Changing a minibinder against a DUF4468 domain-containing protein

Target sequence: MKTIILLILALSACSLSYGQKALLSLNEQNKYTYFVVKPAPLQPNAAALAAYIKKAVTGVKFLEANYAGGVEGRGIVLVYKQGLVTGQEEGHLAYNVSIDFKDNKYRLILTDFMYTPYQRNRYGVFAPMNNVGTPLEKLEAKVSAKQLNAYLDKLGSYGAKLSGQVSDYLTNPATVKPNPATLKKIDTKNW

Starting binder sequence: DVYALAKKNLSPSQYRDFRRQMLRFRYQYGDDDDDDGDSEEEKARKRRIMREIERRNSDFIKSGPTDQQLRDFQERQIDWVNAQ

Structure prediction before any mutation:
Amino acid sequence: MKTIILLILALSACSLSYGQKALLSLNEQNKYTYFVVKPAPLQPNAAALAAYIKKAVTGVKFLEANYAGGVEGRGIVLVYKQGLVTGQEEGHLAYNVSIDFKDNKYRLILTDFMYTPYQRNRYGVFAPMNNVGTPLEKLEAKVSAKQLNAYLDKLGSYGAKLSGQVSDYLTNPATVKPNPATLKKIDTKNW
Amino acid sequence: DVYALAKKNLSPSQYRDFRRQMLRFRYQYGDDDDDDGDSEEEKARKRRIMREIERRNSDFIKSGPTDQQLRDFQERQIDWVNAQ
């Protein structure tokens, strides 16, 4: 009796599969997904959250027409060549982001990951080779497992960073620092 | 409105997939406040591509597609957009 109870308790502790495999998981359509649920003690303003995220990270855009109940957007994260050329962009990974609120919690989902390779054009500038990229699920046949896993690890780490920034905003919105890599630009013509 | 049409004609899970597909294209071709600013010709080109994407989706969605038909259409859309 006691030994069976201890084994059940040990198996319950091993349910860390929800958190420990937070790099990514597969959703109901077998697509790579970053998924977290975290506390949201403040009543969120979705438009303010979208504005915060746009300031805190580079290259994210949100659907303006639908902030009811949460935010939905798309962004990119850059990837760099392994070790040959310092600072050379290999391409980018695109993601959809969805943040929804329920019962003093938020759910953050990153999905629909796309890879866009960059290539040096005839002017010597690295530029995107396509308009929207290739789904990561189709890359499994086109790149090494090591390269694909590096992209998935990058997306998992990016998701953890983004969810941390969202949690920081929802706890202390007045103390959030702006993205230091972005200068504020003022459009003096559309005032 | 292609979103209203999609919400009316697609199942809830199909509508969610449609929104994700459209967000992909709106990121590239949508009306945004890009600080680097495109030329007026490039803005016009992006608007034409986005209108064609919306027209293709509207025509397809009216057919009441199956899940497999929607997935196949979404893949054709990616290929078409990447060729632009």
């Amino acid at each position: 009796m006691k030994t069976i109870i201890l084994l059940i308790l040990a198996l319950s502790a091993c349910s860390l599969s929800y958190g420990q495999k937070a790099l990514l998981s597969l959703n109901e359509q077998n697509k790579y997904t970053y998924f977290v649920v975290k506390p949201a003690p403040l009543q969120p303003n979705a438009a303010a959250l979208a504005a915060y995220i746009k300031k805190a990270v580079t290259g994210v855009k949100f659907l303006e027409a639908n902030y009811a109940g949460g935010v939905e957007g798309r962004g990119i994260v850059l990837v760099y060549k392994q070790g040959l050329v310092t600072g050379q962009e290999e391409g980018h990974l695109a993601y959809n982001v969805s943040i929804d609120f329920k019962d003093n919690k938020y759910r953050l989902i990153l999905t629909d990951f796309m890879y866009t390779p960059y290539q040096r054009n005839r002017y010597g500038v690295f530029a995107p080779m396509n308009n929207v990229g290739t789904p990561l699920e189709k890359l499994e046949a086109k790149v090494s497992a090591k390269q694909l896993n590096a992209y998935l690890d990058k997306l998992g780490s990016y998701g953890a960073k983004l969810s941390g920034q969202v949690s920081d905003y929802l706890t202390n919105p007045a103390t959030v620092k702006p993205n230091p890599a972005t200068l504020k630009k003022i459009d003096t013509k559309n005032w | 409105d292609v979103y209203a049409l999609a919400k009316k004609n697609l199942s809830p899970s199909q509508y969610r997939d449609f929104r994700r597909q459209m967000l992909r294209f709106r990121y590239q071709y949508g009306d945004d406040d890009d600080d680097d600013g495109d030329s007026e010709e490039e803005k016009a080109r992006k608007r034409r591509i986005m209108r064609e994407i919306e027209r293709r989706n509207s025509d397809f969605i009216k057919s009441g597609p199956t899940d497999q038909q929607l997935r196949d259409f979404q893949e054709r859309q990616i290929d078409w957009v990447n060729a632009q």

All structures and binding effects described here were predicted, not measured.

The first candidate combined p.Phe25His and p.Glu75Gln. In the binder's second helix, Phe25 had rested against target Val132; in its fourth, Glu75 had formed a salt bridge with target Lys138. With these changes, the binder was predicted to bind far less avidly than the starting design, which remained the running best. Neither new residue held a steady contact, and binder Tyr29 lost target Asn131. Losing hydrophobic contact and a charge pair together probably contributed.

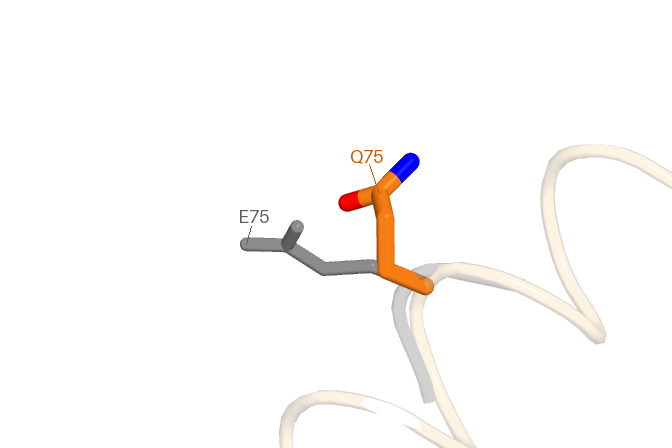
The p.Glu75Gln site, with the old binder laid onto the new pose, shows the old side chain in gray and the new in orange; target residues, blue elsewhere, are too distant to be drawn. These views use one predicted model apiece and draw its polar contacts as dashes; the text goes by what most predictions agree on, which may be fewer bonds.

Next came p.Arg19Tyr and p.Asp33Lys. Binder Arg19, in the second helix, had paired with target Glu72, while the loop residue Asp33 had no stable contact. According to the prediction, this variant bound far worse than the running best. Tyr19 lay against target Leu63 and Glu72 and hydrogen-bonded to the Leu63 backbone, while Lys33 stayed unengaged. These contacts may not have repaid the lost charge pair, and the binder's bridge to target Lys138 also disappeared.

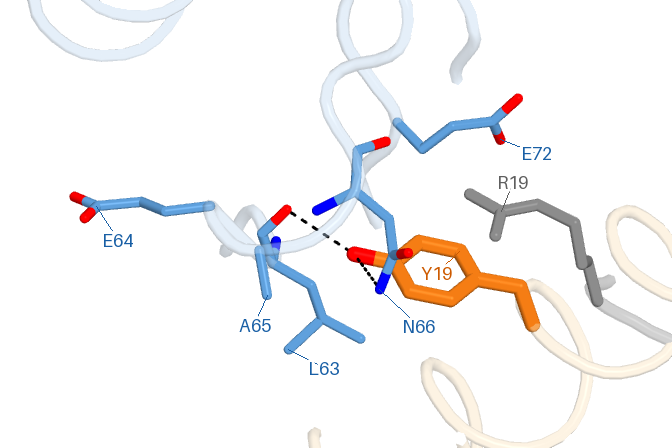
The p.Arg19Tyr site is shown with target Leu63, Glu64 and Glu72.

Another candidate carried p.Tyr27Ala and p.Asn82Phe. The binder's loop residue Tyr27 had spread across target Gly59, Lys61 and Arg74 to Ile76. Asn82, in the fourth helix, had hydrogen-bonded to the target backbone from Asn131 to Gly133. Following these changes, predicted binding was greatly reduced. No reliable placement of the binder emerged, so any explanation is tentative: alanine lacks the ring's broad surface, and a phenylalanine side chain cannot hydrogen-bond as an amide does.

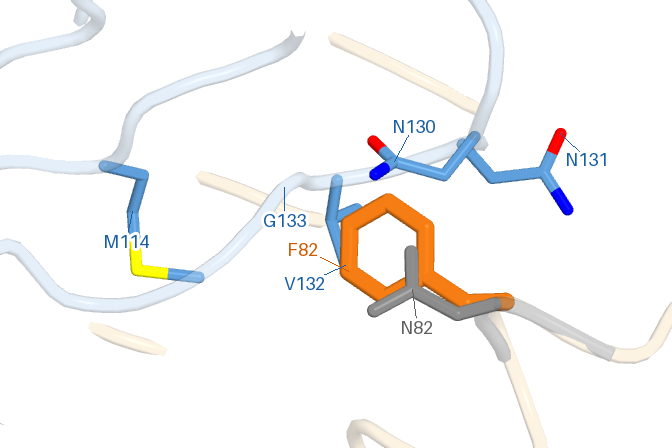
The p.Asn82Phe variant, laid onto the earlier design's pose, is shown with target Met114 and Asn130 to Gly133.

The change p.Arg19Tyr returned with p.Asp32Ala, replacing the binder's partner for target Glu72 and a loop residue that had grazed target Lys61. This variant was predicted to bind less strongly than the running best. Tyr19 settled against target Glu64 and Glu72, and Ala32 made no lasting contact. A neutral ring may suit these acidic neighbours less well than arginine, even though binder Arg16 took over the bridge to Glu72.

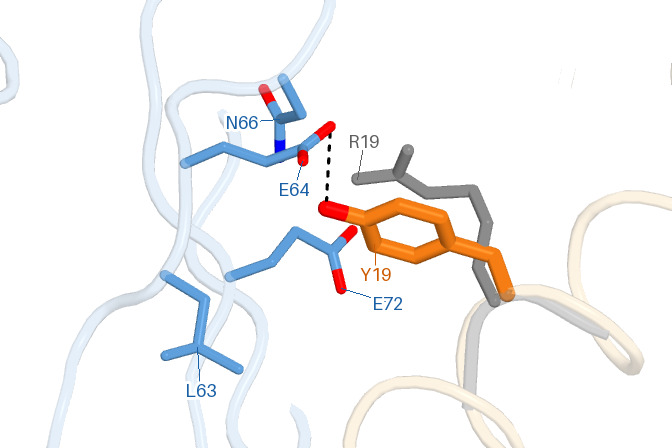
The p.Arg19Tyr site is shown with target Leu63, Glu64, Asn66 and Glu72.

The next pair, p.Tyr27Leu and p.Ile78Val, altered the binder's ring beside target Lys61 and Arg74 and a fourth-helix residue resting on target Met114. If these changes were made, the binder would be expected to bind far worse. Leu27 touched target Lys61, Phe62 and Arg74 but lacked tyrosine's hydrogen bonds, and Val78 only brushed Met114. Both smaller side chains apparently fitted less fully, though their separate costs were unknown.

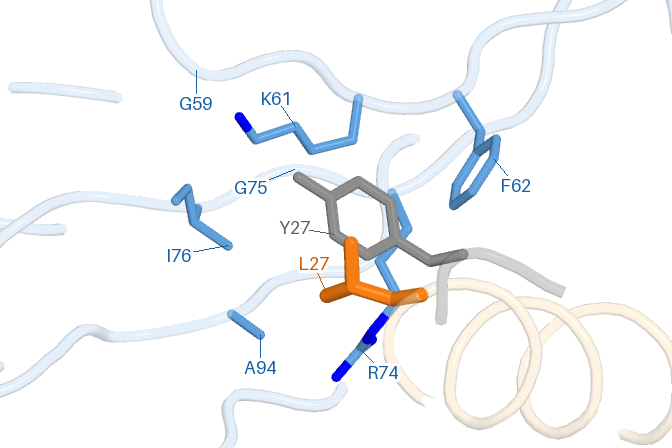
The p.Tyr27Leu site is shown with target Gly59, Lys61, Phe62, Arg74 and Ile76.

Then came p.Gln28Pro and p.Arg71Gln. In the binder's loop, Gln28 had skimmed target Asn131 and Val132; Arg71, in the fourth helix, had no steady partner. With these changes, the binder was predicted to bind more avidly, and this candidate became the running best. The binder shifted: Pro28 sat against target Val132, Gln71 lightly met target Gln29 and Lys31, and binder Tyr29 reached target His92, while binder Tyr27 left target Gly59. Proline may have stiffened the loop, and glutamine removed a positive charge near Lys31, but neither was tested alone.

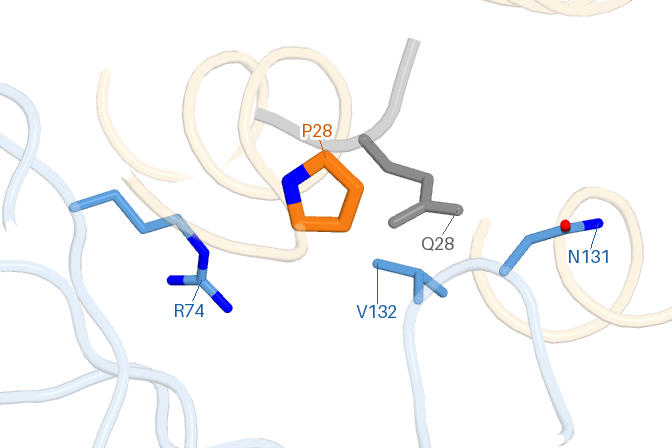
The p.Gln28Pro site, with the old binder laid onto the new pose, is shown with target Arg74, Asn131 and Val132.

On that background, p.Gln71Leu and p.Glu75Ser replaced the binder's light contact with target Gln29 and Lys31 and its bridge to target Lys138. According to the prediction, this variant bound about as well as the running best, and it was not retained. Leu71 remained peripheral, while Ser75 hydrogen-bonded to Lys138. A full charge at position 75 therefore seemed dispensable.

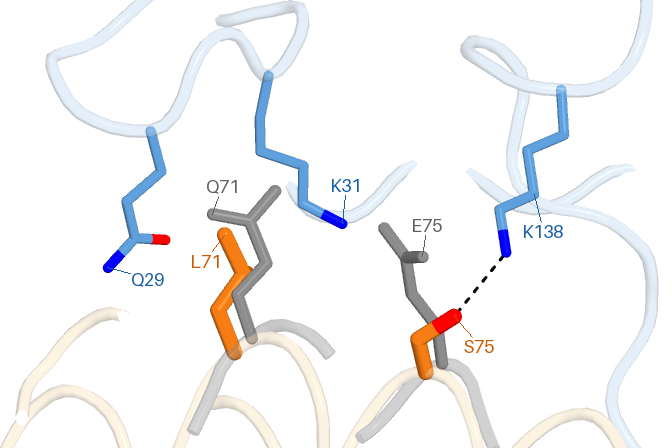
The p.Gln71Leu and p.Glu75Ser sites are shown with target Gln29, Lys31 and Lys138.

The following candidate joined p.Arg19Tyr to p.Ile78Lys. Binder Arg19 now contacted target Tyr67 as well as Glu72, and Ile78 lay against target Met114 and Pro135. Following these changes, computed binding fell sharply. The binder's position was too uncertain to read contacts from. Placing a charge against a nonpolar patch, while giving up a salt bridge, was a plausible cause.

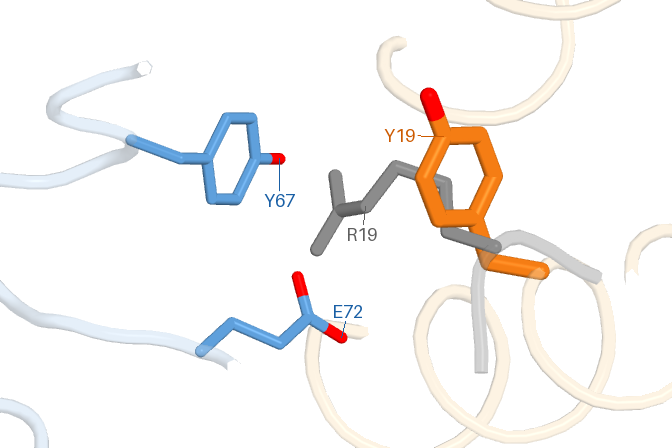
The p.Arg19Tyr variant, laid onto the earlier design's pose, is shown with target Tyr67 and Glu72.

Next, p.Asp31Glu and p.Glu75Asp exchanged acidic side chains. The binder's loop residue Asp31 had bridged to target Lys54 and touched Gly59 to Lys61, while Glu75 had paired with target Lys138. As modelled, this variant bound about as strongly as the running best, which stayed in place. Glu31 held on only to Gly59, including a backbone hydrogen bond, and Asp75 kept the Lys138 bridge. The Lys54 pairing apparently mattered little.

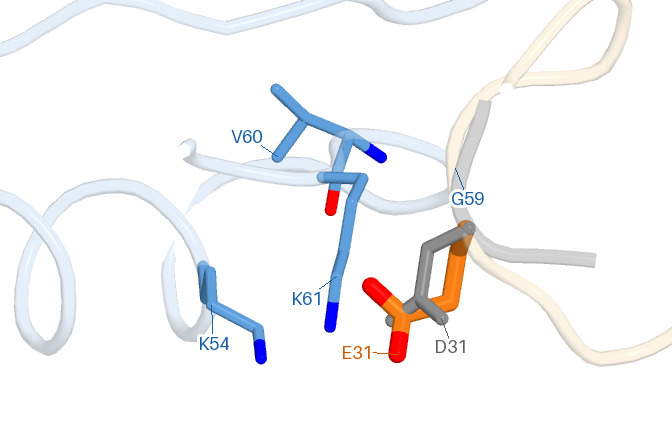
The p.Asp31Glu site is shown with target Lys54, Gly59, Val60 and Lys61.

The change p.Asp31Glu was then combined with p.Arg24Ile. Binder Asp31 had its contacts with target Lys54 and Gly59 to Lys61; Arg24, in the second helix, had bridged to target Asp112 and lain against Arg74, Met114 and Val132. If both were made, the binder would be expected to bind better, and this became the running best. Ile24 fitted against target Arg74, Asp112 and Val132, binder Arg20 paired with Asp112, and Glu31 touched only target Gly59. Removing a positive charge beside Arg74 may have helped. Since Glu31 had appeared in a neutral pair, Ile24 was the likelier contributor, though it was never isolated.

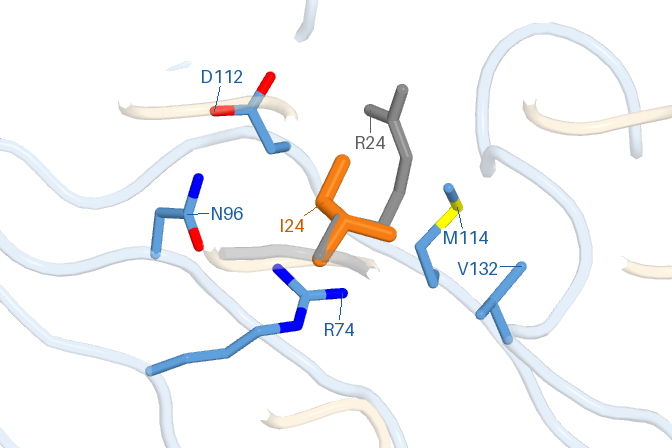
The p.Arg24Ile site is shown with target Arg74, Asp112, Met114 and Val132.

Another candidate carried p.Leu23His and p.Asn82Gln. Binder Leu23, in the second helix, had covered target Leu63, Gly73 and Asn96, while Asn82 had bonded to the target backbone from Asn131 to Gly133. With these changes, the binder was expected to bind far less avidly. His23 touched target Leu63 and Glu72, and Gln82 leaned on Val132 but kept only the bond to Gly133. Binder Val81 also lost its bond to target Asn131, suggesting that the longer amide fitted this loop poorly.

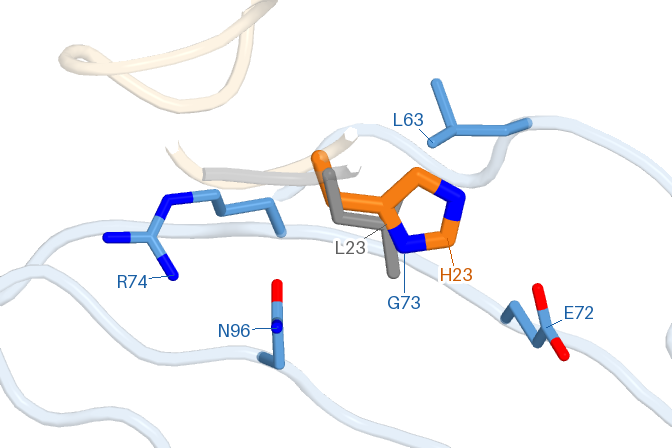
The p.Leu23His site is shown with target Leu63, Glu72, Gly73 and Asn96.

Then p.Leu23Tyr was paired with p.Tyr29Phe. Binder Leu23 had occupied the patch around target Leu63; Tyr29, in the loop, had touched target His92 and Pro128 and hydrogen-bonded to the Asn130 backbone. According to the prediction, this variant bound much like the running best, which was kept. Tyr23 retained target Leu63 and Asn96, reached Glu64 and hydrogen-bonded to Glu72. Phe29, lacking the hydroxyl, moved against target Asn131. Gains and losses may have cancelled.

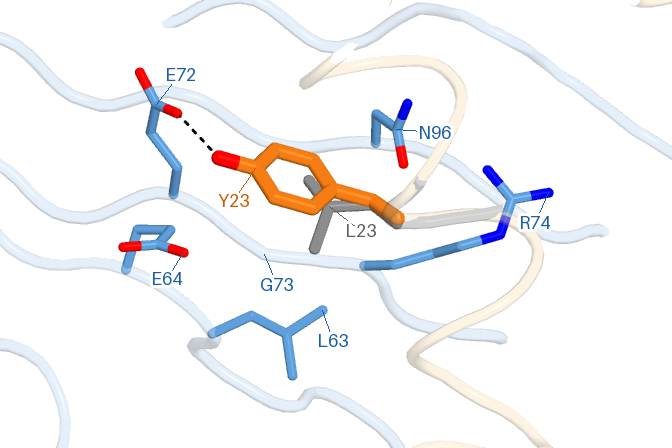
The p.Leu23Tyr site is shown with target Leu63, Glu64, Glu72 and Asn96.

The pair p.Arg20His and p.Ile24Lys followed. Binder Arg20, in the second helix, had bonded to target Gln29, Asn96 and Asp112, while Ile24 had rested on target Arg74, Asp112 and Val132. Following these changes, predicted binding was reduced. His20 kept only its backbone bond to Asn96. Lys24 took over the Asp112 bridge but sat near target Lys31 and Arg74, so the charge seemed better supplied from position 20.

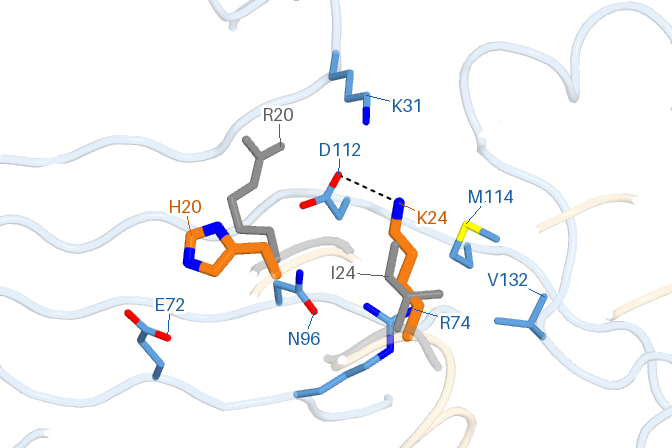
The p.Ile24Lys and p.Arg20His sites are shown with target Lys31, Arg74, Asn96 and Asp112.

In the fourth helix, p.Gln74Leu and p.Asn82Val replaced a binder residue that had grazed target Gln29 and the amide bonded to target Asn131 to Gly133. As modelled, this variant bound less strongly than the running best. Leu74 found no steady partner, Val82 only skimmed target Val132 and Gly133, and binder Ile78 lost target Met114. The missing hydrogen bonds were the likeliest explanation.

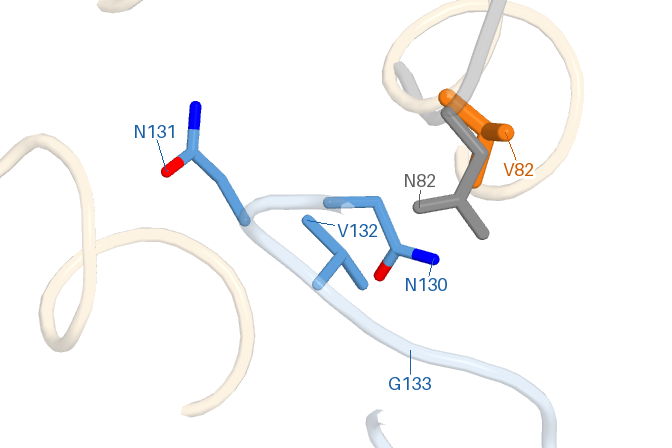
The p.Asn82Val site is shown with target Asn130, Asn131, Val132 and Gly133.

A further candidate combined p.Leu23Asn and p.Ile24Leu, at binder residues that had together covered target Leu63, Gly73, Arg74, Asn96, Asp112 and Val132. If these changes were made, the binder would be expected to bind far worse. It moved on the target, and neither new residue held a stable contact. A small polar residue probably suited the Leu63 patch poorly, although leucine's different branching at position 24 could also have mattered.

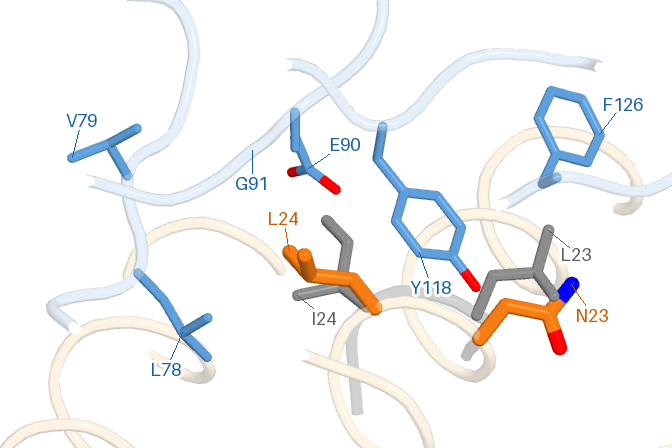
The p.Ile24Leu and p.Leu23Asn sites, with the old binder laid onto the new pose, are shown with target Leu78, Val79, Tyr118 and Phe126.

The overall best design carried p.Arg24Ile, p.Gln28Pro, p.Asp31Glu and p.Arg71Gln. It was predicted to bind better than the starting design, with a confidently modelled interface.

Final binder sequence: DVYALAKKNLSPSQYRDFRRQMLIFRYPYGEDDDDDGDSEEEKARKRRIMREIERRNSDFIKSGPTDQQLQDFQERQIDWVNAQ

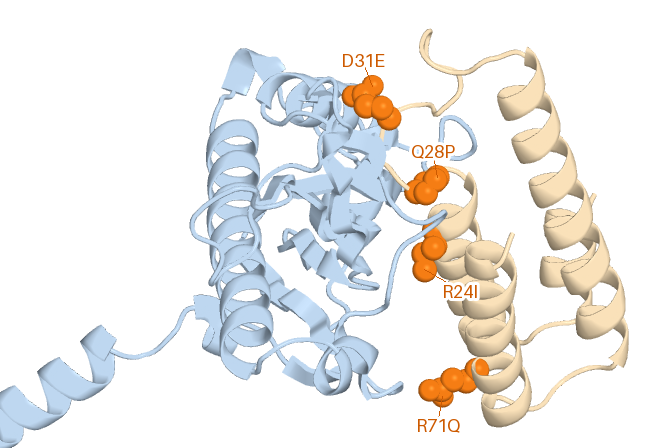
The final complex is shown with the target in pale blue, the binder in pale orange and the side chains that differ from the start as orange spheres.

Because changes always came in pairs, preferences at single positions remain inferences. In the binder's second helix, the predictions favored arginines at 19 and 20 for target Glu72 and Asp112, leucine or tyrosine at 23 over target Leu63, and isoleucine at 24 beside target Arg74. In the loop, they favored Tyr27 across target Lys61 and Arg74, Pro28 against target Val132, and an aromatic ring at 29. In the fourth helix, they favored Ile78 on target Met114 and Pro135, and Asn82 bonding to the target backbone from Asn131 to Gly133. Binder positions 31, 71 and 75 allowed some variation. The choices to avoid, on these predictions, were tyrosine at 19, histidine at 20, histidine or asparagine at 23, positive charge at 24 or 78, smaller side chains at 27 or 78, and any of the tested replacements for Asn82.